Design review of an antibody Fv against a DUF551 domain-containing protein

The starting design is an antibody Fv modelled against a DUF551 domain-containing protein from Bacteroidota, whose sequence here may be one domain of a larger protein. All structures and binding effects described are computed, and none has been measured.

Target: MDWTNIKTKLPSKSGVYLVSASKPLSNGRFVFSYVAYYDKENNRWHKYDPFSDSDIKSETIDTVIGWIETLPTFLG

Starting design: VH: QVKLVQSGAEVKKPGASVKVSCKASGYTEEEEGFAWVRQAPGQGLEWIGEIFPDEGKTNYAQKFQGRATMTADTSTSTVYMELSSLRSEDTAVYYCARYLITTFALDVWGQGTTVTVSS VL: DIQMTQSPSSLSASVGDRVTITCQASQDVRIWLNWYQQKPGKAPKLLIYYAKYLQSGVPSRFSGSGSGTDYTFTISSLQPEDIATYYCQQDYLFTSTFGGGTKVEIK

A model of the two together, with the target as the first chain:
Amino acid sequence: MDWTNIKTKLPSKSGVYLVSASKPLSNGRFVFSYVAYYDKENNRWHKYDPFSDSDIKSETIDTVIGWIETLPTFLG
Amino acid sequence: QVKLVQSGAEVKKPGASVKVSCKASGYTEEEEGFAWVRQAPGQGLEWIGEIFPDEGKTNYAQKFQGRATMTADTSTSTVYMELSSLRSEDTAVYYCARYLITTFALDVWGQGTTVTVSS
Amino acid sequence: DIQMTQSPSSLSASVGDRVTITCQASQDVRIWLNWYQQKPGKAPKLLIYYAKYLQSGVPSRFSGSGSGTDYTFTISSLQPEDIATYYCQQDYLFTSTFGGGTKVEIK
Repeated sequence: MDWTNIKTKLPSKSGVYLVSASKPLSNGRFVFSYVAYYDKENNRWHKYDPFSDSDIKSETIDTVIGWIETLPTFLG
Repeated sequence: QVKLVQSGAEVKKPGASVKVSCKASGYTEEEEGFAWVRQAPGQGLEWIGEIFPDEGKTNYAQKFQGRATMTADTSTSTVYMELSSLRSEDTAVYYCARYLITTFALDVWGQGTTVTVSS
Repeated sequence: DIQMTQSPSSLSASVGDRVTITCQASQDVRIWLNWYQQKPGKAPKLLIYYAKYLQSGVPSRFSGSGSGTDYTFTISSLQPEDIATYYCQQDYLFTSTFGGGTKVEIK
């Protein structure tokens, strides 16, 4: 599984990707995996909620640091 | 725990090229990122570009596109910056710096390499 | 490339004073804004990343704020060891830019 850091390349298409995001803490940083939507038109990442009745691509995420070029064949 | 050690001072004539090296020692992650930043005497910091050696990717400030070339030798943990067609205004201290992977901020800096361009 | 306008270019203040430095970006840098301290003859040192978070080991008198195009760096109570030049850096996407720097001196 090969992560792509956002400073080398962004996704070529809008869509859903596995990302790594960073959350600063008072004594360090927390890095975690997340399933996010990439909006190629604006180069923005969004929270992805496919169970929403109205907007499945809502809040922006500013701290995405990496993403996977392809999703795994089975999305857990 | 990462240290960056740069090559020694250089004196060059206008029109020449210079190649500065930056050797990383200590623990490094598989994916690494490095920037080159220069500072002319009495002036501020100027970002030249960056290299991500594991991906082989480079990005350059527009001002340096076509003159700066960054390369890496992962077997020796060394990155290089070559600046061609030197002019007197290229006289500066050249720093390499490591990106903090989780934020892409420059958290470790080399000692700097003085490049003097004079006729 | 994104331009960064840093103000003031220099300032003098007394020990204990509150010091404020600003940076304005030519476009939204989405919190990808760092602050560095540089003492004479030394390489820069990272103080703040993501506009407002302190790097490990940085004293709490340093702080940052802002979003979008406008960012502020503050020293709440200036100390003698804070004599230095301070730089902002935007690091949004593929290229980066430093501000022009602010030289801080003590009266």

Residues are numbered sequentially along each chain, without an antibody numbering scheme, and binder residues are marked VH or VL.

The Fv gathers around the target loop running from Asn5 to Leu10. VH Phe52, VH Phe104 and VL Phe94 lie against this loop, while VH Glu50 and VL Asp91 form salt bridges with target Lys7. CDR-H3 also reaches the target strands bearing Ser22, Arg29 and Val31, and VL Tyr49, Tyr50 and Tyr53 cover target Pro24. CDR-L1 meets the target at Arg44 and Asp62.

Variant 1. With VL Arg30 to Tyr and VL Tyr49 to His, the predicted hold on the target is essentially unchanged. In CDR-L1, VL Tyr30 keeps the contact with target Arg44 and removes a like-charge pairing, but gives up hydrogen bonds to the backbone of target Asn42 and Asn43. In the framework, VL His49 leaves target Pro24 and only grazes target Arg29, to which the tyrosine was hydrogen-bonded. A gain and a loss may cancel, or both mutations may be neutral. The starting design remains the running best.

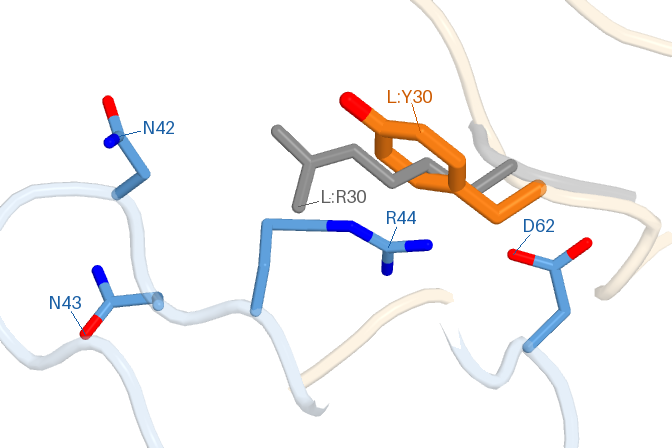
VL Arg30 to Tyr near target Asn42, Asn43, Arg44 and Asp62, with the old side chain gray, the new one orange and target residues blue. Dashes in these pictures mark polar contacts in a single prediction; the text counts only contacts that most of the models share.

Variant 2. With VH Glu55 to Asn, predicted binding holds steady. The CDR-H2 glutamate rests against target Thr8 and hydrogen-bonds to it, whereas the shorter, neutral asparagine scarcely reaches it. That contact appears to contribute little in this design, and the running best keeps VH Glu55.

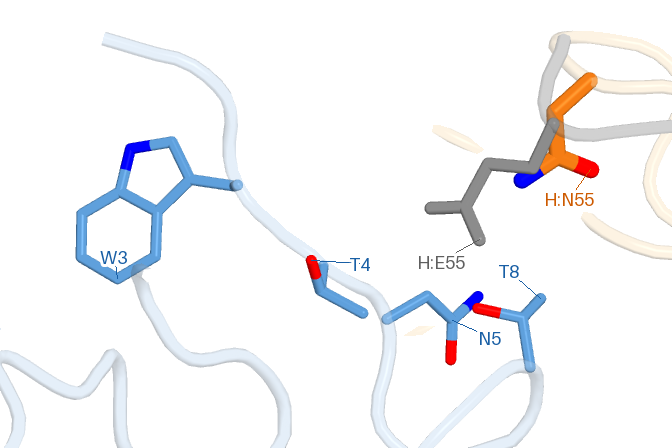
VH Glu55 to Asn beside target Trp3, Thr4, Asn5 and Thr8.

Variant 3. VH Thr103 to Asp with VL Trp32 to His is a predicted improvement on the running best. In CDR-H3, simple contact with target Arg29 becomes a salt bridge, and VL Gln55 gains a hydrogen bond to the same arginine. In CDR-L1, the smaller VL His32 loses touch with target Ile6 but preserves the hydrogen bond to the backbone of target Asp62. Elsewhere, VH Glu55 leaves target Thr8, and VL Asp91 trades its salt bridge with target Lys7 for a backbone hydrogen bond. Charge pairing at target Arg29 is a plausible source of the gain, though neither mutation is tested alone. Both are carried forward.

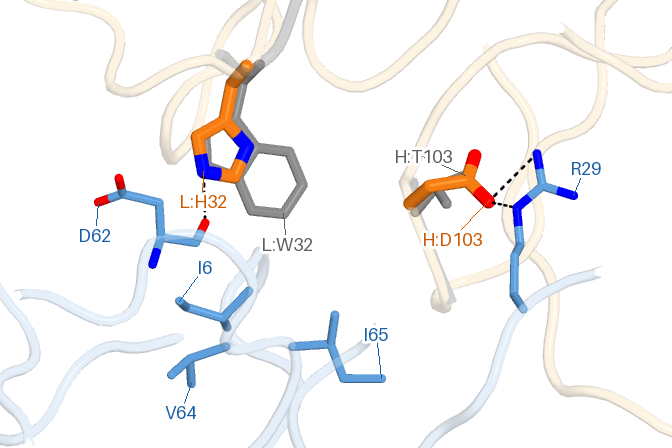
VL Trp32 to His and VH Thr103 to Asp, with target Ile6, Arg29, Asp62 and Ile65.

Variant 4. Given VH Phe52 to Tyr, VH Lys57 to Arg and VL Leu93 to Asn, the model expects diminished binding. VH Phe52 in CDR-H2 spans target Asn5, Lys7 and Thr8, but the tyrosine merely brushes Asn5. VL Asn93 in CDR-L3 retains the backbone hydrogen bond to target Lys7 and loses the leucine's contact with target Leu10. VH Arg57 adds contact with target Lys7 and a hydrogen bond to target Thr8, while VH Asn59 and VL Asp28 lose polar contacts. The lost nonpolar contact may outweigh the additions. None of the mutations is kept.

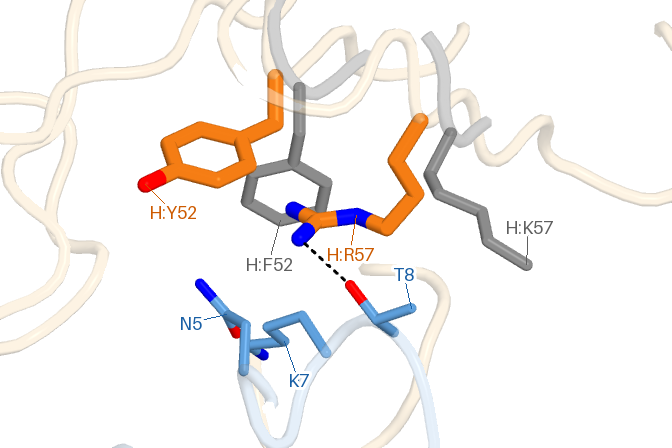
VH Lys57 to Arg and VH Phe52 to Tyr at target Asn5, Lys7 and Thr8.

Variant 5. VL Arg30 to Ser, VL Tyr49 to Phe and VL Phe94 to Trp are together predicted to be unfavorable. In the running best, VL Arg30 lies against target Arg44, hydrogen-bonds to target Thr60 and forms a salt bridge with target Asp62; serine offers only a hydrogen bond to Asp62. VL Phe49 preserves the tyrosine's contacts. In CDR-L3, VL Phe94 lies along target Lys7 to Leu10, whereas the bulkier tryptophan meets only Leu10 and the backbone of Lys7. VL positions 30 and 94 are therefore the likelier causes, and the running best stands.

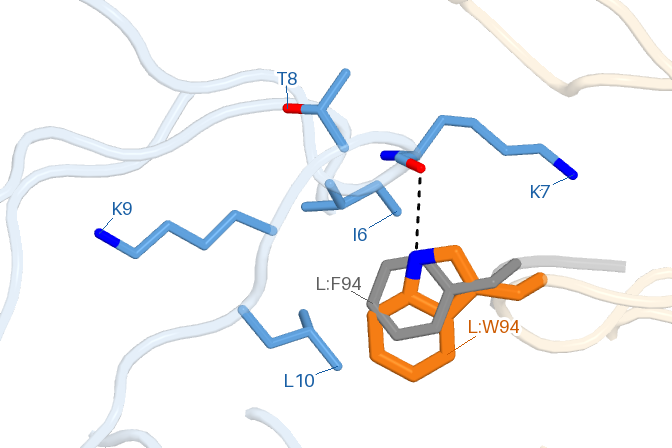
VL Phe94 to Trp along the target loop from Ile6 to Leu10.

Variant 6. With VH Phe52 to Glu, VH Asn59 to Gln and VL Phe94 to Ser, the predicted hold loosens sharply. The model cannot place this variant reliably, so its new contacts are unknown. The mutations remove aromatic rings that lie against target Lys7 and Thr8, and lengthen a CDR-H2 side chain that hydrogen-bonds to the backbone of that lysine. Loss of the rings is a reasonable but unproven explanation. The variant is dropped.

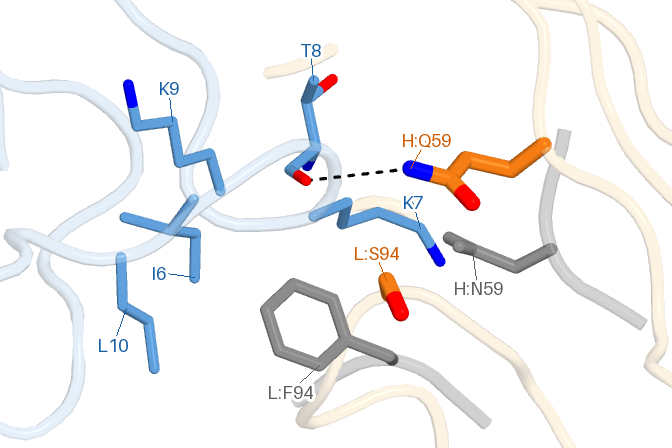
VL Phe94 to Ser and VH Asn59 to Gln, with target Ile6 through Leu10.

Variant 7. With VH Asn59 to Glu, computed binding stays about level. The glutamate, which lacks asparagine's donor group, loses the hydrogen bond to the backbone of target Lys7 and finds no lasting partner, while VH Glu55 settles against target Thr8. The bond seems dispensable, which points toward the phenylalanines as the larger losses in variant 6. VH Asn59 stays.

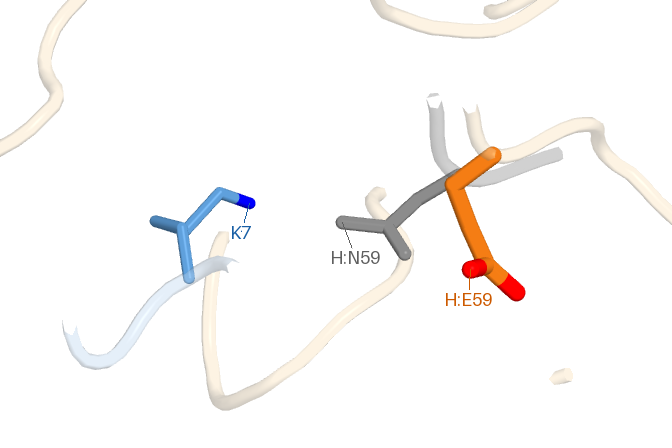
VH Asn59 to Glu near target Lys7.

Variant 8. VL Asp28 to Lys, VL Tyr49 to Leu and VL Tyr53 to Gly make a predicted regression from the running best. Reversing the charge in CDR-L1 removes a salt bridge with target Arg44. VL Leu49 still meets target Arg29 but no longer Pro24, and VL Gly53 in CDR-L2 leaves that proline almost untouched. Proline stacks well against aromatic rings, so uncovering it probably costs something, although the lost salt bridge may share the blame. None is adopted.

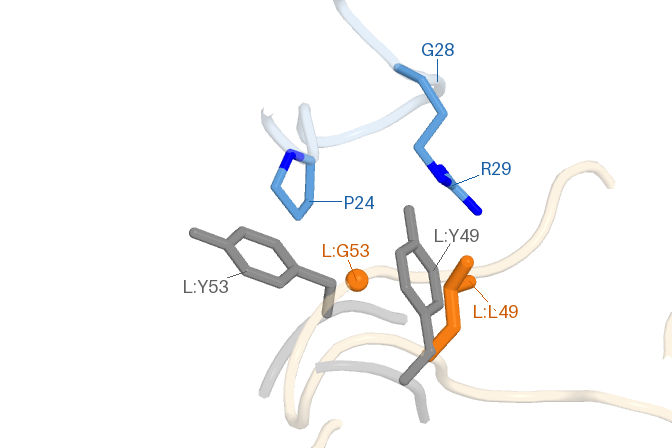
VL Tyr49 to Leu and VL Tyr53 to Gly around target Pro24, Gly28 and Arg29.

Variant 9. Given VH Asn59 to Leu, VH Asp103 to Asn and VL Leu93 to Tyr, the model expects greatly diminished binding. No dependable bound arrangement emerges. The mutations remove the hydrogen-bonding group at VH 59, neutralize the partner of target Arg29, and put a large ring where leucine meets target Leu10. Variant 7 makes the lost hydrogen bond an unlikely cause by itself, but the effects cannot be separated. The running best is retained.

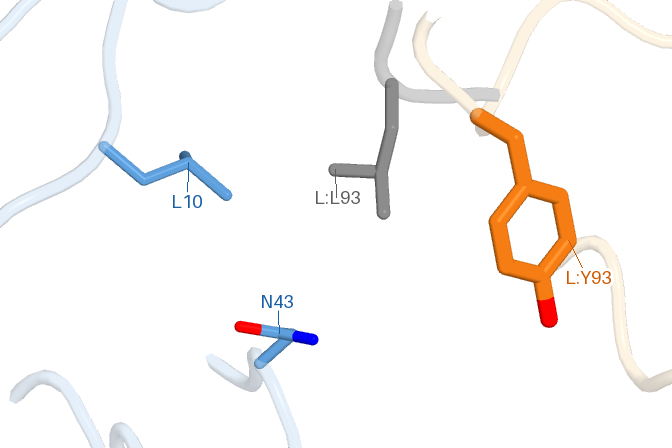
VL Leu93 to Tyr, overlaid on the earlier design's pose, with target Leu10 and Asn43.

Variant 10. VH Glu31 to Lys, VH Ile101 to Glu and VL Arg30 to Tyr are together predicted to be favorable. VH position 31, in CDR-H1, makes no lasting contact with either residue. In CDR-H3, VH Glu101 hydrogen-bonds to target Asn5, which the isoleucine only skimmed. VL Tyr30 lies against target Arg44 without the arginine's charge repulsion, though the bonds to target Thr60 and Asp62 go, as does the salt bridge from VL Asp28. Relieved repulsion and the new hydrogen bond may both help, but the same tyrosine brought no net gain in variant 1. All three mutations enter the running best.

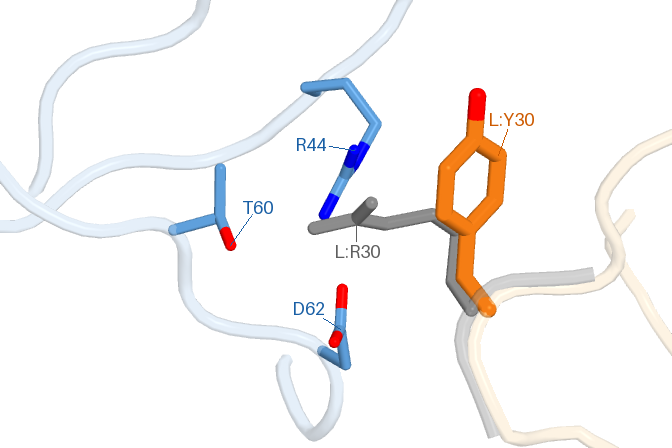
VL Arg30 to Tyr among target Arg44, Thr60 and Asp62.

Variant 11. With VH Asp54 to Glu, the modelled hold is about the same. Neither acid at this CDR-H2 position engages the target steadily. Small contacts form elsewhere with target Thr8 and Arg29, and VH Glu101 loses its hydrogen bond to target Asn5, with no net effect. The mutation is not carried forward.

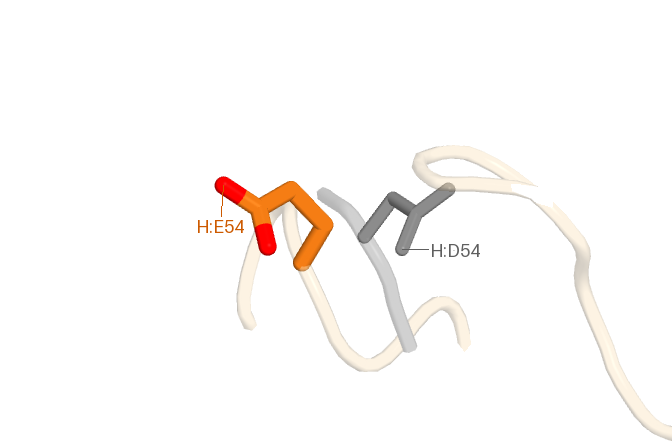
VH Asp54 to Glu, with no target residue close enough to be drawn.

Variant 12. With VH Tyr99 to Lys, predicted binding improves. The CDR-H3 tyrosine has no stable target contact, and the lysine sits near target Lys7, a pairing that would ordinarily repel, so the direct contacts do not explain the gain. VH Glu55 now hydrogen-bonds to target Thr8 and the backbone of target Asn5, while VH Glu101 releases Asn5. An indirect adjustment of the loops is possible. This variant becomes the running best.

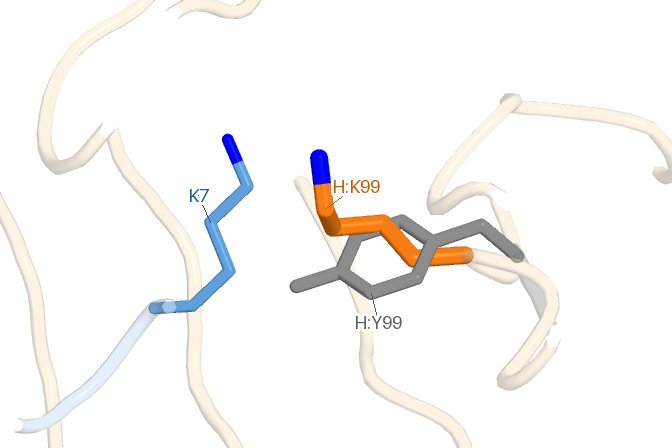
VH Tyr99 to Lys near target Lys7.

Variant 13. VL Ile31 to Pro with VL Tyr92 to Leu is a large predicted regression from the running best. VL Pro31 still contacts target Asp62, and VL position 92 in CDR-L3 touches the target only lightly before and after. Their neighbors change more: VL His32 loses its hydrogen bond to the backbone of target Asp62, VL Tyr30 shifts toward Asp62 and keeps only a backbone hydrogen bond to target Arg44, and VL Asp28 regains its salt bridge. Proline may distort CDR-L1, or the tyrosine may be needed to support the loops. Neither mutation is kept.

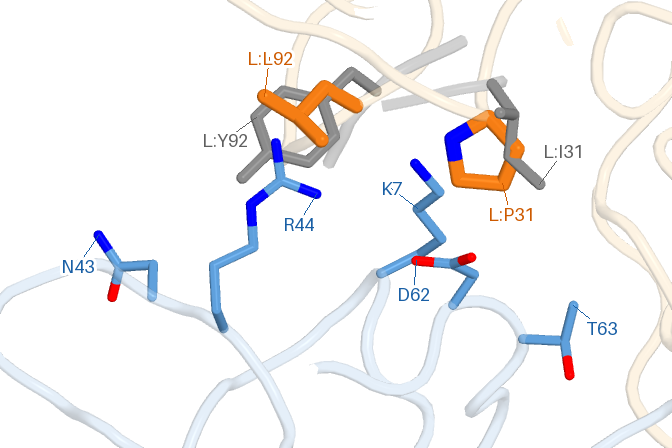
VL Tyr92 to Leu and VL Ile31 to Pro, with target Lys7, Asn43, Arg44 and Asp62.

Variant 14. Given VH Asp103 to Asn and VL Phe94 to Trp, the model expects much weaker binding. Asparagine still touches target Arg29 but cannot form the salt bridge, and VL Tyr49 loses contact with that arginine. VH Glu55 also loses its hydrogen bonds. New contacts from VH Glu30 to target Arg29 and from VH Glu101 to target Asn5 evidently do not compensate. The tryptophan keeps the phenylalanine's contacts and adds target Lys9, making the lost charge the likelier cause, though each mutation has already appeared in a weaker variant. The running best stands.

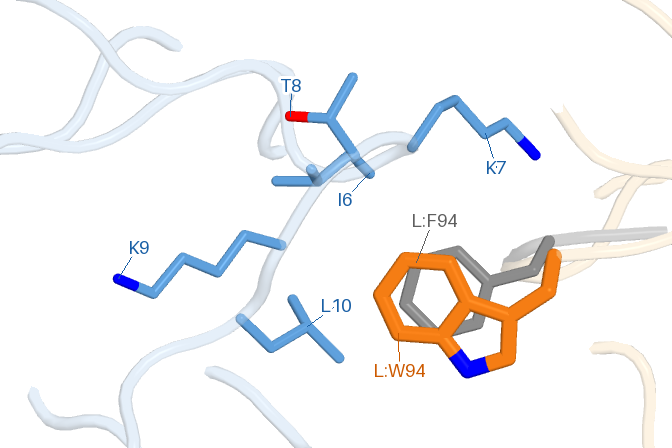
VL Phe94 to Trp beside target Ile6, Lys7, Thr8, Lys9 and Leu10.

Variant 15. VL Ile31 to Lys with VL Tyr50 to Val is computed to be unfavorable. VL Lys31 loses the isoleucine's contact with target Asp62 and forms no salt bridge, despite the opposite charges. In CDR-L2, valine appears too short to reach target Pro24 and Thr63 as the tyrosine does. Either loss could matter, and both mutations are discarded.

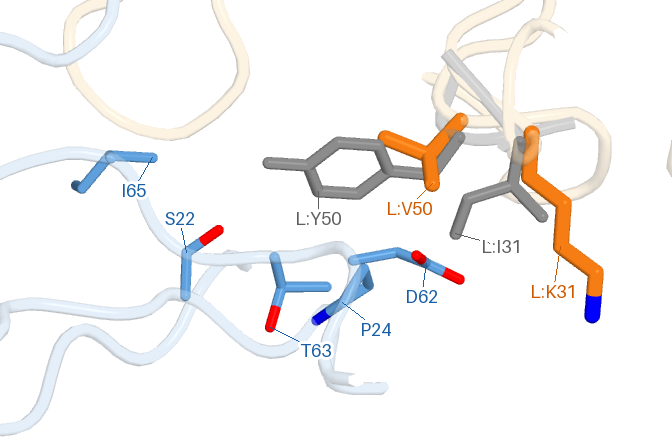
VL Tyr50 to Val and VL Ile31 to Lys, with target Ser22, Pro24, Asp62 and Thr63.

Variant 16. With VL Tyr53 to Arg, the predicted hold loosens. Both side chains contact target Pro24, so the contacts alone do not show why. A flexible, charged chain probably suits the proline less well than an aromatic ring, a reading that also fits the glycine in variant 8. VL Tyr53 stays.

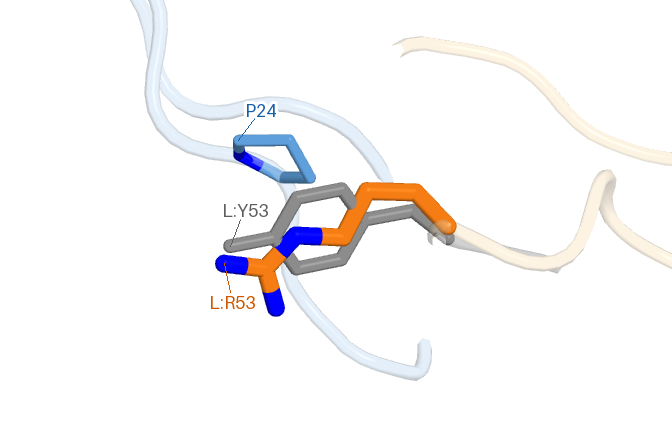
VL Tyr53 to Arg at target Pro24.

The best design overall is variant 12, which carries VH Lys31, Lys99, Glu101 and Asp103 together with VL Tyr30 and His32. It is predicted to bind far better than the starting design, with moderate confidence in the modelled interface.

Final design: VH: QVKLVQSGAEVKKPGASVKVSCKASGYTEEKEGFAWVRQAPGQGLEWIGEIFPDEGKTNYAQKFQGRATMTADTSTSTVYMELSSLRSEDTAVYYCARKLETDFALDVWGQGTTVTVSS VL: DIQMTQSPSSLSASVGDRVTITCQASQDVYIHLNWYQQKPGKAPKLLIYYAKYLQSGVPSRFSGSGSGTDYTFTISSLQPEDIATYYCQQDYLFTSTFGGGTKVEIK

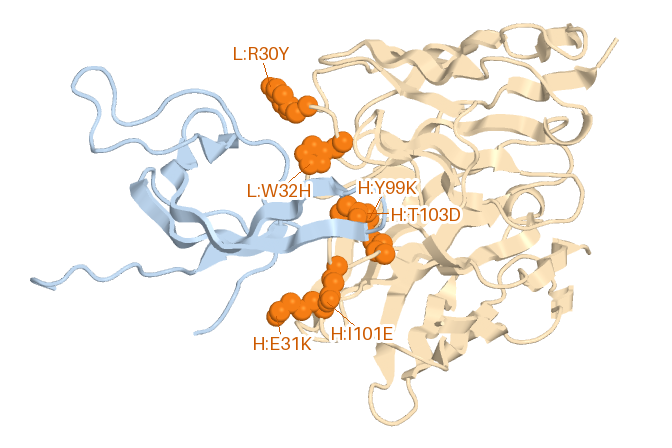
The final complex, with the target pale blue, the binder pale orange and side chains that differ from the start as orange spheres.

The predictions favor a binder that surrounds the target's Asn5 to Leu10 loop with nonpolar side chains: phenylalanine at VH 52, VH 104 and VL 94, and leucine at VL 93. VL Asp91 supplies an acid for target Lys7. On the strands, they favor an acid at VH 103 facing target Arg29, and aromatic rings at VL 49, 50 and 53 over target Pro24. In CDR-L1, the preferred set is VL Tyr30 against target Arg44, with VL Ile31 and His32 at target Asp62. Most of these preferences come from combined mutations or from contacts alone. Only VL Tyr53 and VH Lys99 are shown to matter by single mutations, and the lysine's benefit remains unexplained.

VH positions 54, 55 and 59 tolerate the single mutations tried, without predicted gain. The predictions discourage neutralizing VH Asp103, stripping rings from around target Pro24, changing the size or polarity of the nonpolar residues along the target's Lys7 loop, and combining proline at VL 31 with loss of VL Tyr92.